User: The target is a PqqD family protein from Altererythrobacter, and the binder is a nanobody. How does the starting design sit?

Target: MNAIIKQQADLIETQVDDELVIVSLVNGEFYSLKDTGLAIWQAIDGTRDEASLISTLASKCGAPEVEIAEDVQTFLSDLELNGFIKSR

Starting binder: QVQLVESGGGLVQSGDSLRLSCTASGRDVSFKSMGWYRQAPGKRRELVADITSGGITNYADSVKGRFTISRDNTKDTVYLQMNSLKPEDTAVYYCNAVSASGGLSYWGKGTQVTVSS

In silico complex, binder last:
């Protein structure tokens, strides 16, 4: 099972207006998510692999999976690069 | 993890120039854009200037003709040349980078710019 897991013990999340501000407890830097990135982040619940995540997001926005898959995959790579997620 | 480190802030007089720089440290990553925001006490954070990986620039109206943004992609560094500074430019200036996907923004800790009259 390749469920995508947030590394929340390493992060502080604070909603500020329409952005989610993330502070890393590892290095003290801060980041933000909004719009599509925030929607993807919110859909990561610890039970979904990449395919399941894409399916869920496509259903929510009323778009074919093929139209969103690359954007979701690229964003997940950004999150993994920064240590915000991992796959099991 | 990617970190943004700003430098170049300080206290200057009206009419002076400053040059801010911001370098992404960590892995060699591609950013969709890099830029500068500023926030004065009691005000909302506002875009000052940004530049895409392809070199397309965008400026706030309040700084057009006075500020110039440039980018050195070989060093993951963005610069803000600030000429003809005014007291209303006083703020904390934050470096910002947008991930290749466009979904994640990185922020520096900010550098203070103070322009005395």
């Amino acid at each position: 099972m390749n469920a995508i897991i947030k590394q929340q013990a390493d992060l502080i999340e604070t909603q500020v207006d329409d952005e989610l501000v993330i502070v890393s407890l590892v290095n003290g830097e801060f980041y933000s998510l909004k719009d599509t990135g925030l929607a993807i982040w919110q859909a990561i619940d610890g039970t979904r692999d990449e395919a399941s995540l894409i399916s869920t997001l496509a259903s929510k926005c009323g778009a074919p999976e093929v139209e969103i898959a690359e954007d979701v995959q690229t964003f997940l790579s950004d999150l993994e690069l920064n240590g915000f997620i991992k796959s099991r | 993890q990617v970190q943004l480190v700003e430098s170049g802030g300080g206290l200057v007089q009206s009419g002076d120039s400053l040059r801010l720089s911001c370098t992404a440290s960590g892995r060699d990553v591609s950013f969709k854009s890099m830029g500068w925001y500023r926030q004065a006490p009691g005000k909302r954070r506002e875009l000052v200037a940004d530049i895409t990986s392809g070199g397309i620039t965008n400026y706030a109206d309040s700084v057009k003709g006075r500020f110039t943004i440039s980018r050195d992609n070989t060093k993951d560094t963005v610069y803000l040349q600030m000429n003809s500074l005014k007291p209303e430019d006083t703020a904390v200036y934050y470096c910002n980078a947008v991930s290749a996907s466009g979904g994640l923004s990185y922020w520096g800790k900010g550098t203070q710019v103070t322009v005395s009259s």

Expert: Numbering sequentially along each chain, binder S105 and W107 make backbone hydrogen bonds with target strand residues S32 and F30. In CDR3, L104 packs against target Y31, L33 and F84, while S99 and S101 hydrogen-bond to target helix residue D78. CDR1 touches target L81, and framework R44, R45 and K109 form salt bridges with target D17, E19 and E29. All structures and binding effects here, however plausible, are computed rather than measured.

User: Does S105->Y/Y106->W make the binder less effective?

Expert: Yes, it is predicted to be less effective. In CDR3, Y105 keeps the backbone bond and adds packing against target S32 and K34. W106, like the tyrosine, contacts target Y31 and hydrogen-bonds to N82. These contacts don't explain the decline, and the parent stays.

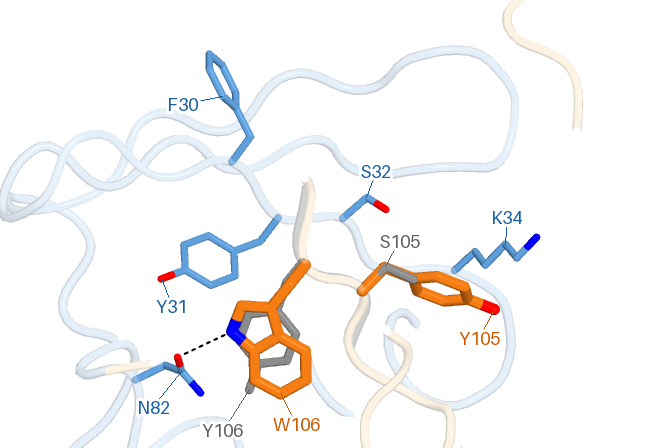
S105->Y/Y106->W near target Y31, S32, K34 and N82, with old side chains gray, new ones orange and target residues blue. Each close-up shows one of several predicted models, with close polar atoms joined by dashes; a bond that most other predictions lack is treated as absent in the text.

User: True or false: relative to the parent, S99->R/L104->P would favor binding.

Expert: False; it strongly disfavors predicted binding. The candidate has no reliable docking position. It gives up the serine's bond to target D78 and the leucine's hydrophobic packing, and either loss could matter.

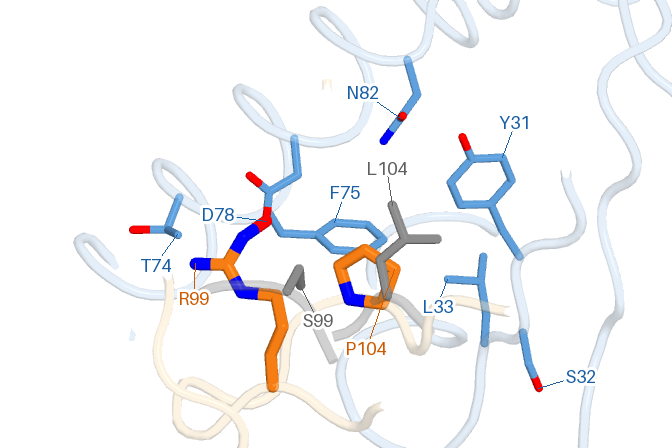
S99->R/L104->P near target Y31, L33 and D78.

User: With Y106->W alone, should we expect improvement?

Expert: No, expect a steep decline. The tyrosine fits against target Y31 and N82, but with tryptophan the binder cannot be placed confidently. The larger ring may fit poorly, and the earlier pairing with Y105 apparently softened the damage.

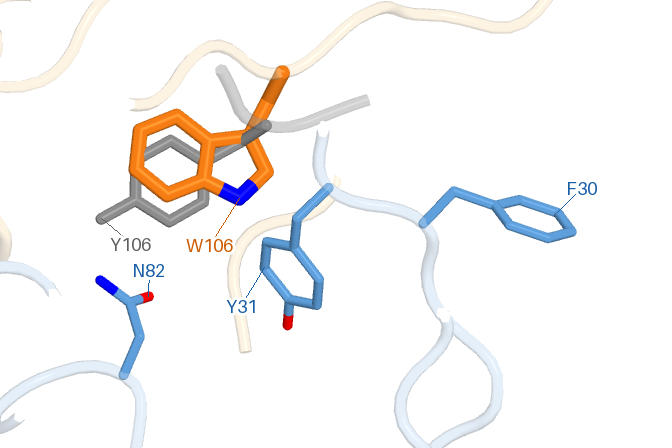
Y106->W beside target F30, Y31 and N82.

User: State how V29->I alters the interaction.

Expert: The modelled interaction is essentially unaltered. This CDR1 valine touches target L81, while isoleucine finds no lasting contact, suggesting that touch contributes little. The parent stays.

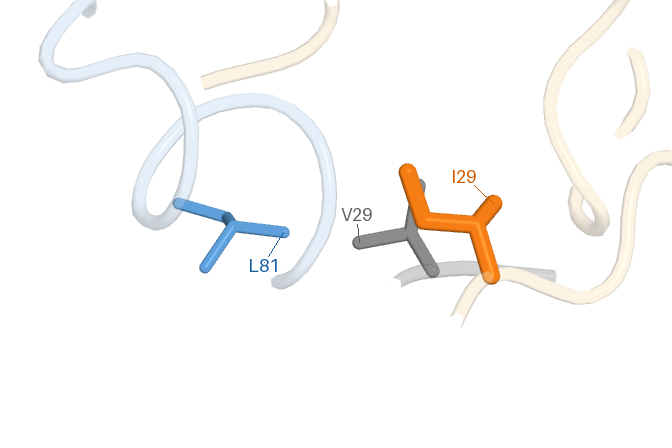
V29->I near target L81.

User: Quick question: does S105->L improve binding?

Expert: No, predicted binding stays about the same. The backbone bond to target S32 survives, as it needs no particular side chain, and leucine adds no packing.

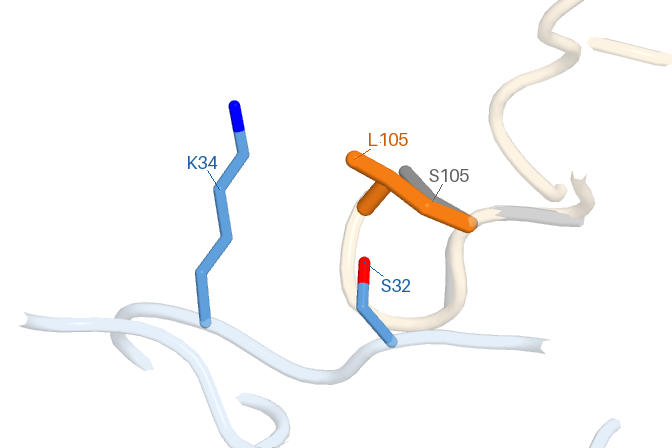
S105->L beside target S32 and K34.

User: Does Y106->L make the binder less effective?

Expert: Yes, less effective in the prediction. Leucine still touches target Y31 but loses both the packing and the hydrogen bond with N82. A hydrophobic side chain alone seems insufficient here.

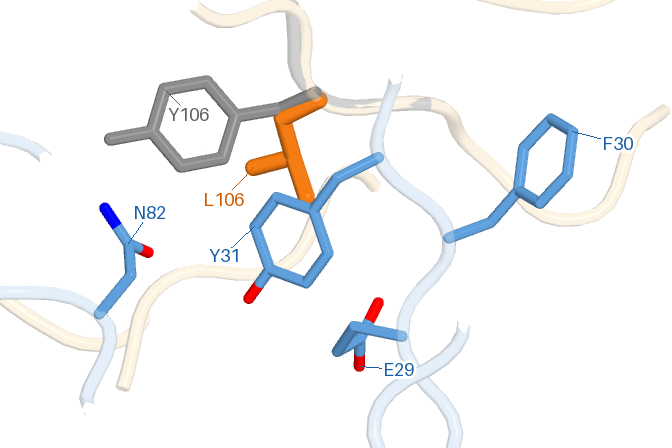
Y106->L among target E29, F30, Y31 and N82.

User: True or false: G103->P would favor binding.

Expert: False; computed binding is far worse. This CDR3 glycine only grazes target S32, L33, G37 and F75, yet proline leaves the binding arrangement uncertain. Its ring may forbid a backbone shape the loop needs.

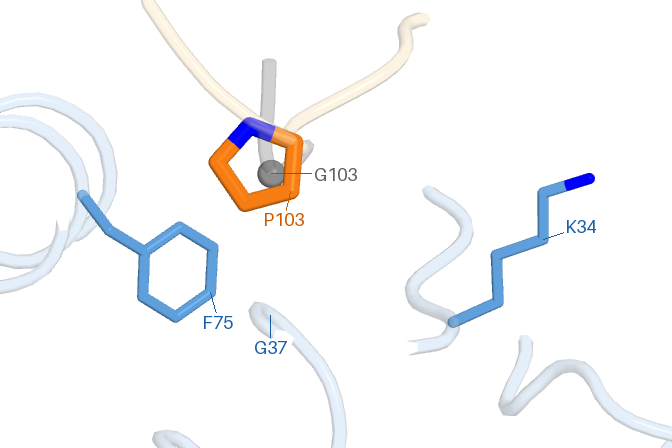
G103->P near target K34, G37 and F75.

User: If we introduced S30->G, should the binder improve?

Expert: No, expect no meaningful difference. Neither residue at this CDR1 position holds a contact with the target.

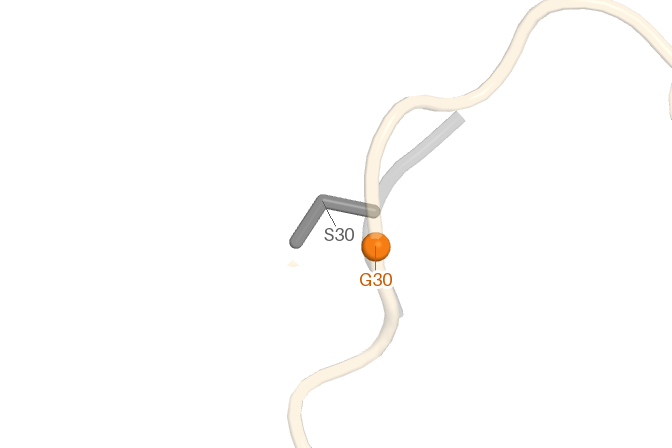
S30->G, with no target residue close enough to draw.

User: How does L104->P alone alter the interaction?

Expert: The predicted interaction is greatly diminished, with no dependable placement of the binder. Proline removes the leucine that rests against target Y31, L33 and F84, and may distort the neighboring strand pairing. It is damaging even without S99->R.

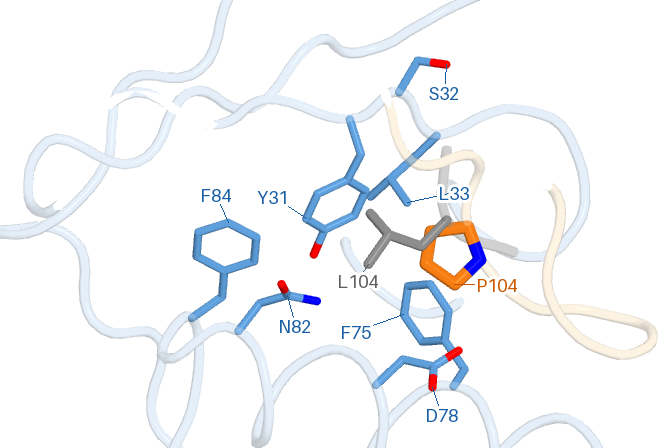
L104->P among target Y31, L33, F75 and F84.

User: Does Y106->S make it bind better?

Expert: No, it is predicted to bind much worse. Serine still touches target Y31 but no longer reaches N82, and binder K109 loses its hydrogen bond to the target G28 backbone. Serine is probably too small to fill this space.

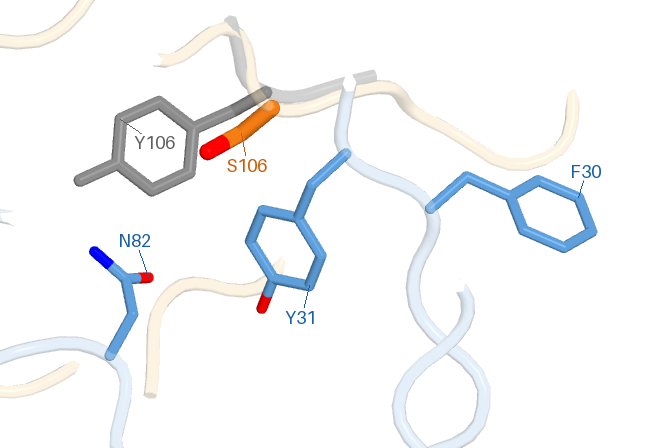
Y106->S beside target F30, Y31 and N82.

User: Does Y106->R render the binder less effective?

Expert: Yes, far less effective in the model. Arginine hydrogen-bonds to target Y31 and N82 but no longer packs against N82. Binder L104 gains contact with that residue, while binder R27 loses target L81. Hydrogen bonds alone seem unable to replace a compact ring.

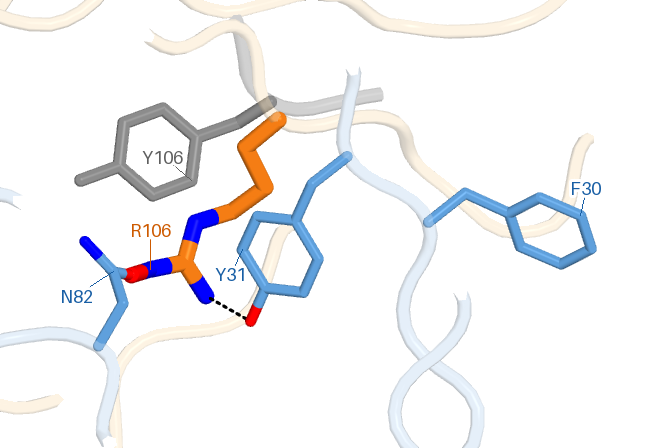
Y106->R beside target F30, Y31 and N82.

User: True or false: G103->N/Y106->H would favor binding.

Expert: True, by prediction, and this candidate becomes the parent. N103 packs against target G37 and F75, which glycine only brushed. H106 keeps a ring against target Y31, though the N82 contacts go, as does binder K109's bond to target G28. The new packing may outweigh those losses, but neither change is tested alone.

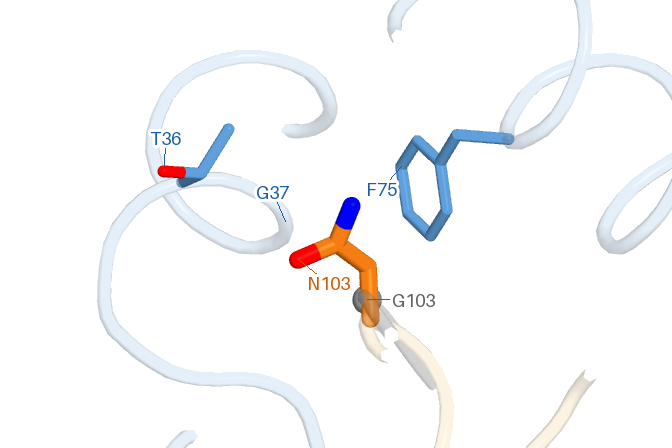
G103->N near target T36, G37 and F75.

User: If we introduced S105->Y now, should we expect improvement?

Expert: Yes, improvement is expected, and the change is carried forward. Tyrosine keeps the backbone bond and adds packing against target S32 and K34, while binder L104 gains contact with target N82. The broad ring plausibly covers surface that serine and leucine miss. This also suggests W106 caused the first candidate's decline, although the parent differs.

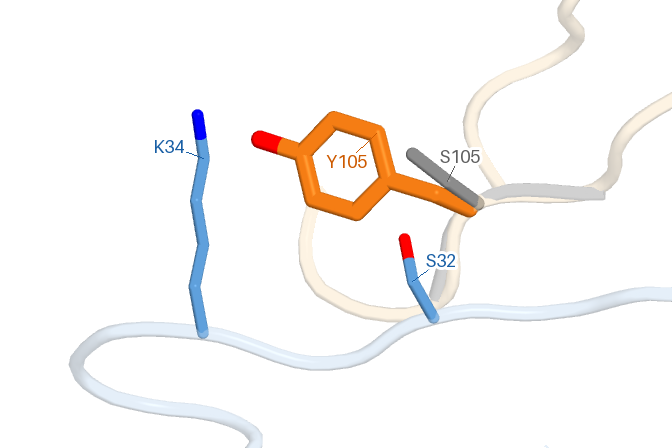
S105->Y beside target S32 and K34.

User: State how S101->H/Y105->E alters the interaction.

Expert: It is sharply diminished in the prediction, with no trustworthy docking position. In the parent, S101 nestles against target T74 and F75 and bonds to D78 through both backbone and side chain, while Y105 covers target S32 and K34. Histidine may crowd the helix, and glutamate gives up the ring, but their effects cannot be separated.

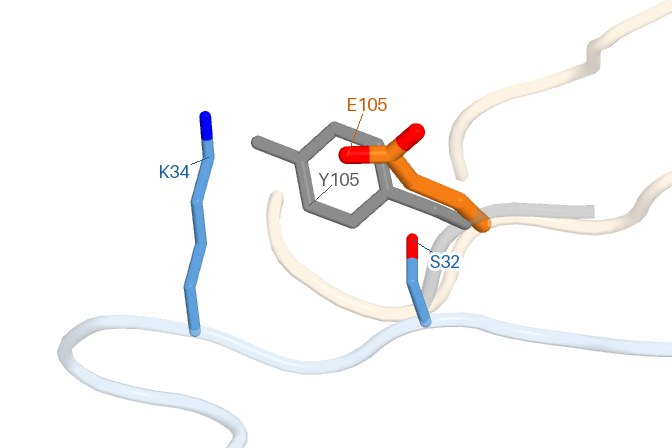
Y105->E beside target S32 and K34.

User: Quick question: does S99->Y improve binding?

Expert: Yes, predicted binding goes up, making this the parent. Serine's hydrogen bond to target D78 gives way to a ring that spans D78, L81 and N82 and hydrogen-bonds to N82. Binder L4 and H106 gain hydrogen bonds to target E29, and N103 reaches target T36, while binder Q1 and L104 lose their contacts with target N82. Broader coverage of the helix probably helps.

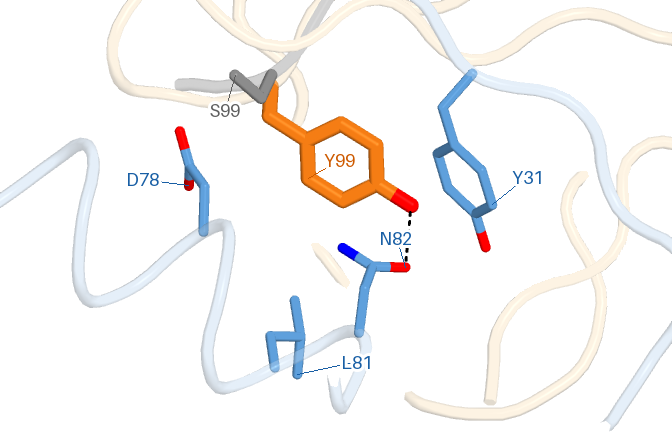
S99->Y among target Y31, D78, L81 and N82.

User: Does A100->R make the binder less effective?

Expert: No, it is predicted to be about equally effective, so the parent stays. This CDR3 alanine skims target T74 and D78. Arginine packs against T74 but forms no salt bridge, and the extra touch seems to add little.

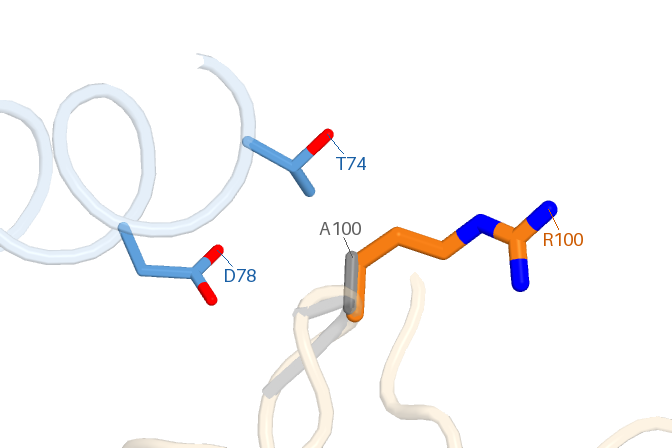
A100->R near target T74 and D78.

User: True or false: S101->R would favor binding.

Expert: False; it disfavors modelled binding. Arginine forms salt bridges with target E70 and D71 and still touches T74, but gives up F75 and the hydrogen bonds to D78. Binder L104 trades target F84 for F75, and Y99 loses its packing against target L81 and N82. The new charge pairs apparently cannot repay that disturbed fit.

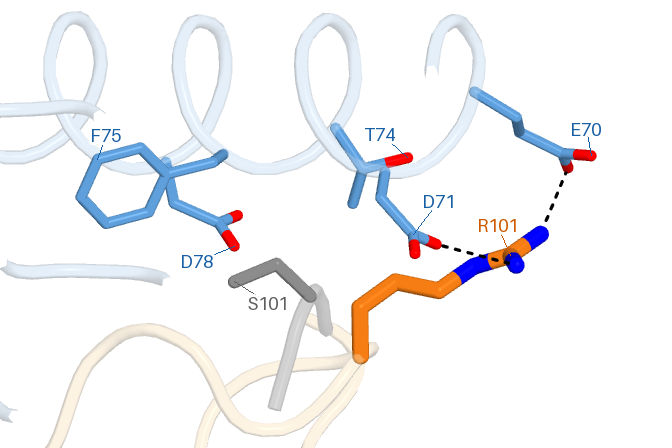
S101->R among target E70, D71, T74, F75 and D78.

User: Which design comes out best overall?

Expert: The one carrying S99->Y/G103->N/S105->Y/Y106->H. It has a confidently modelled interface and is predicted to bind far better than the start.

Final binder: QVQLVESGGGLVQSGDSLRLSCTASGRDVSFKSMGWYRQAPGKRRELVADITSGGITNYADSVKGRFTISRDNTKDTVYLQMNSLKPEDTAVYYCNAVYASGNLYHWGKGTQVTVSS

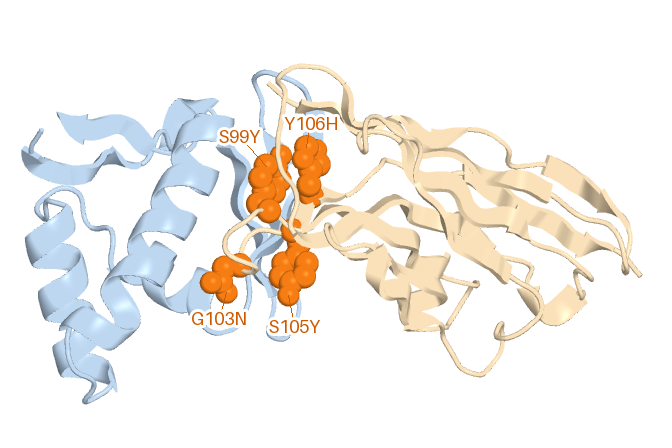
The final complex, with the target pale blue, the binder pale orange and the side chains that differ from the start as orange spheres.

User: What does this target want from a binder?

Expert: The predictions favor a CDR3 that pairs with the target strand at F30 and S32, through binder positions 107 and 105, while covering the neighboring helix. They favor tyrosine at 99 across target D78, L81 and N82, a small hydrogen-bonding serine at 101 beside target D78, hydrophobic leucine at 104 against target Y31, L33 and F84, and tyrosine at 105 over target S32 and K34. Position 106 appears to suit a single ring against target Y31: tyrosine, or histidine as tested together with asparagine at 103.

They disfavor proline at 103 or 104, tryptophan, leucine, serine or arginine at 106, and trading the close fit of S101 for salt bridges. The changes tried at binder positions 29, 30 and 100 make little predicted difference.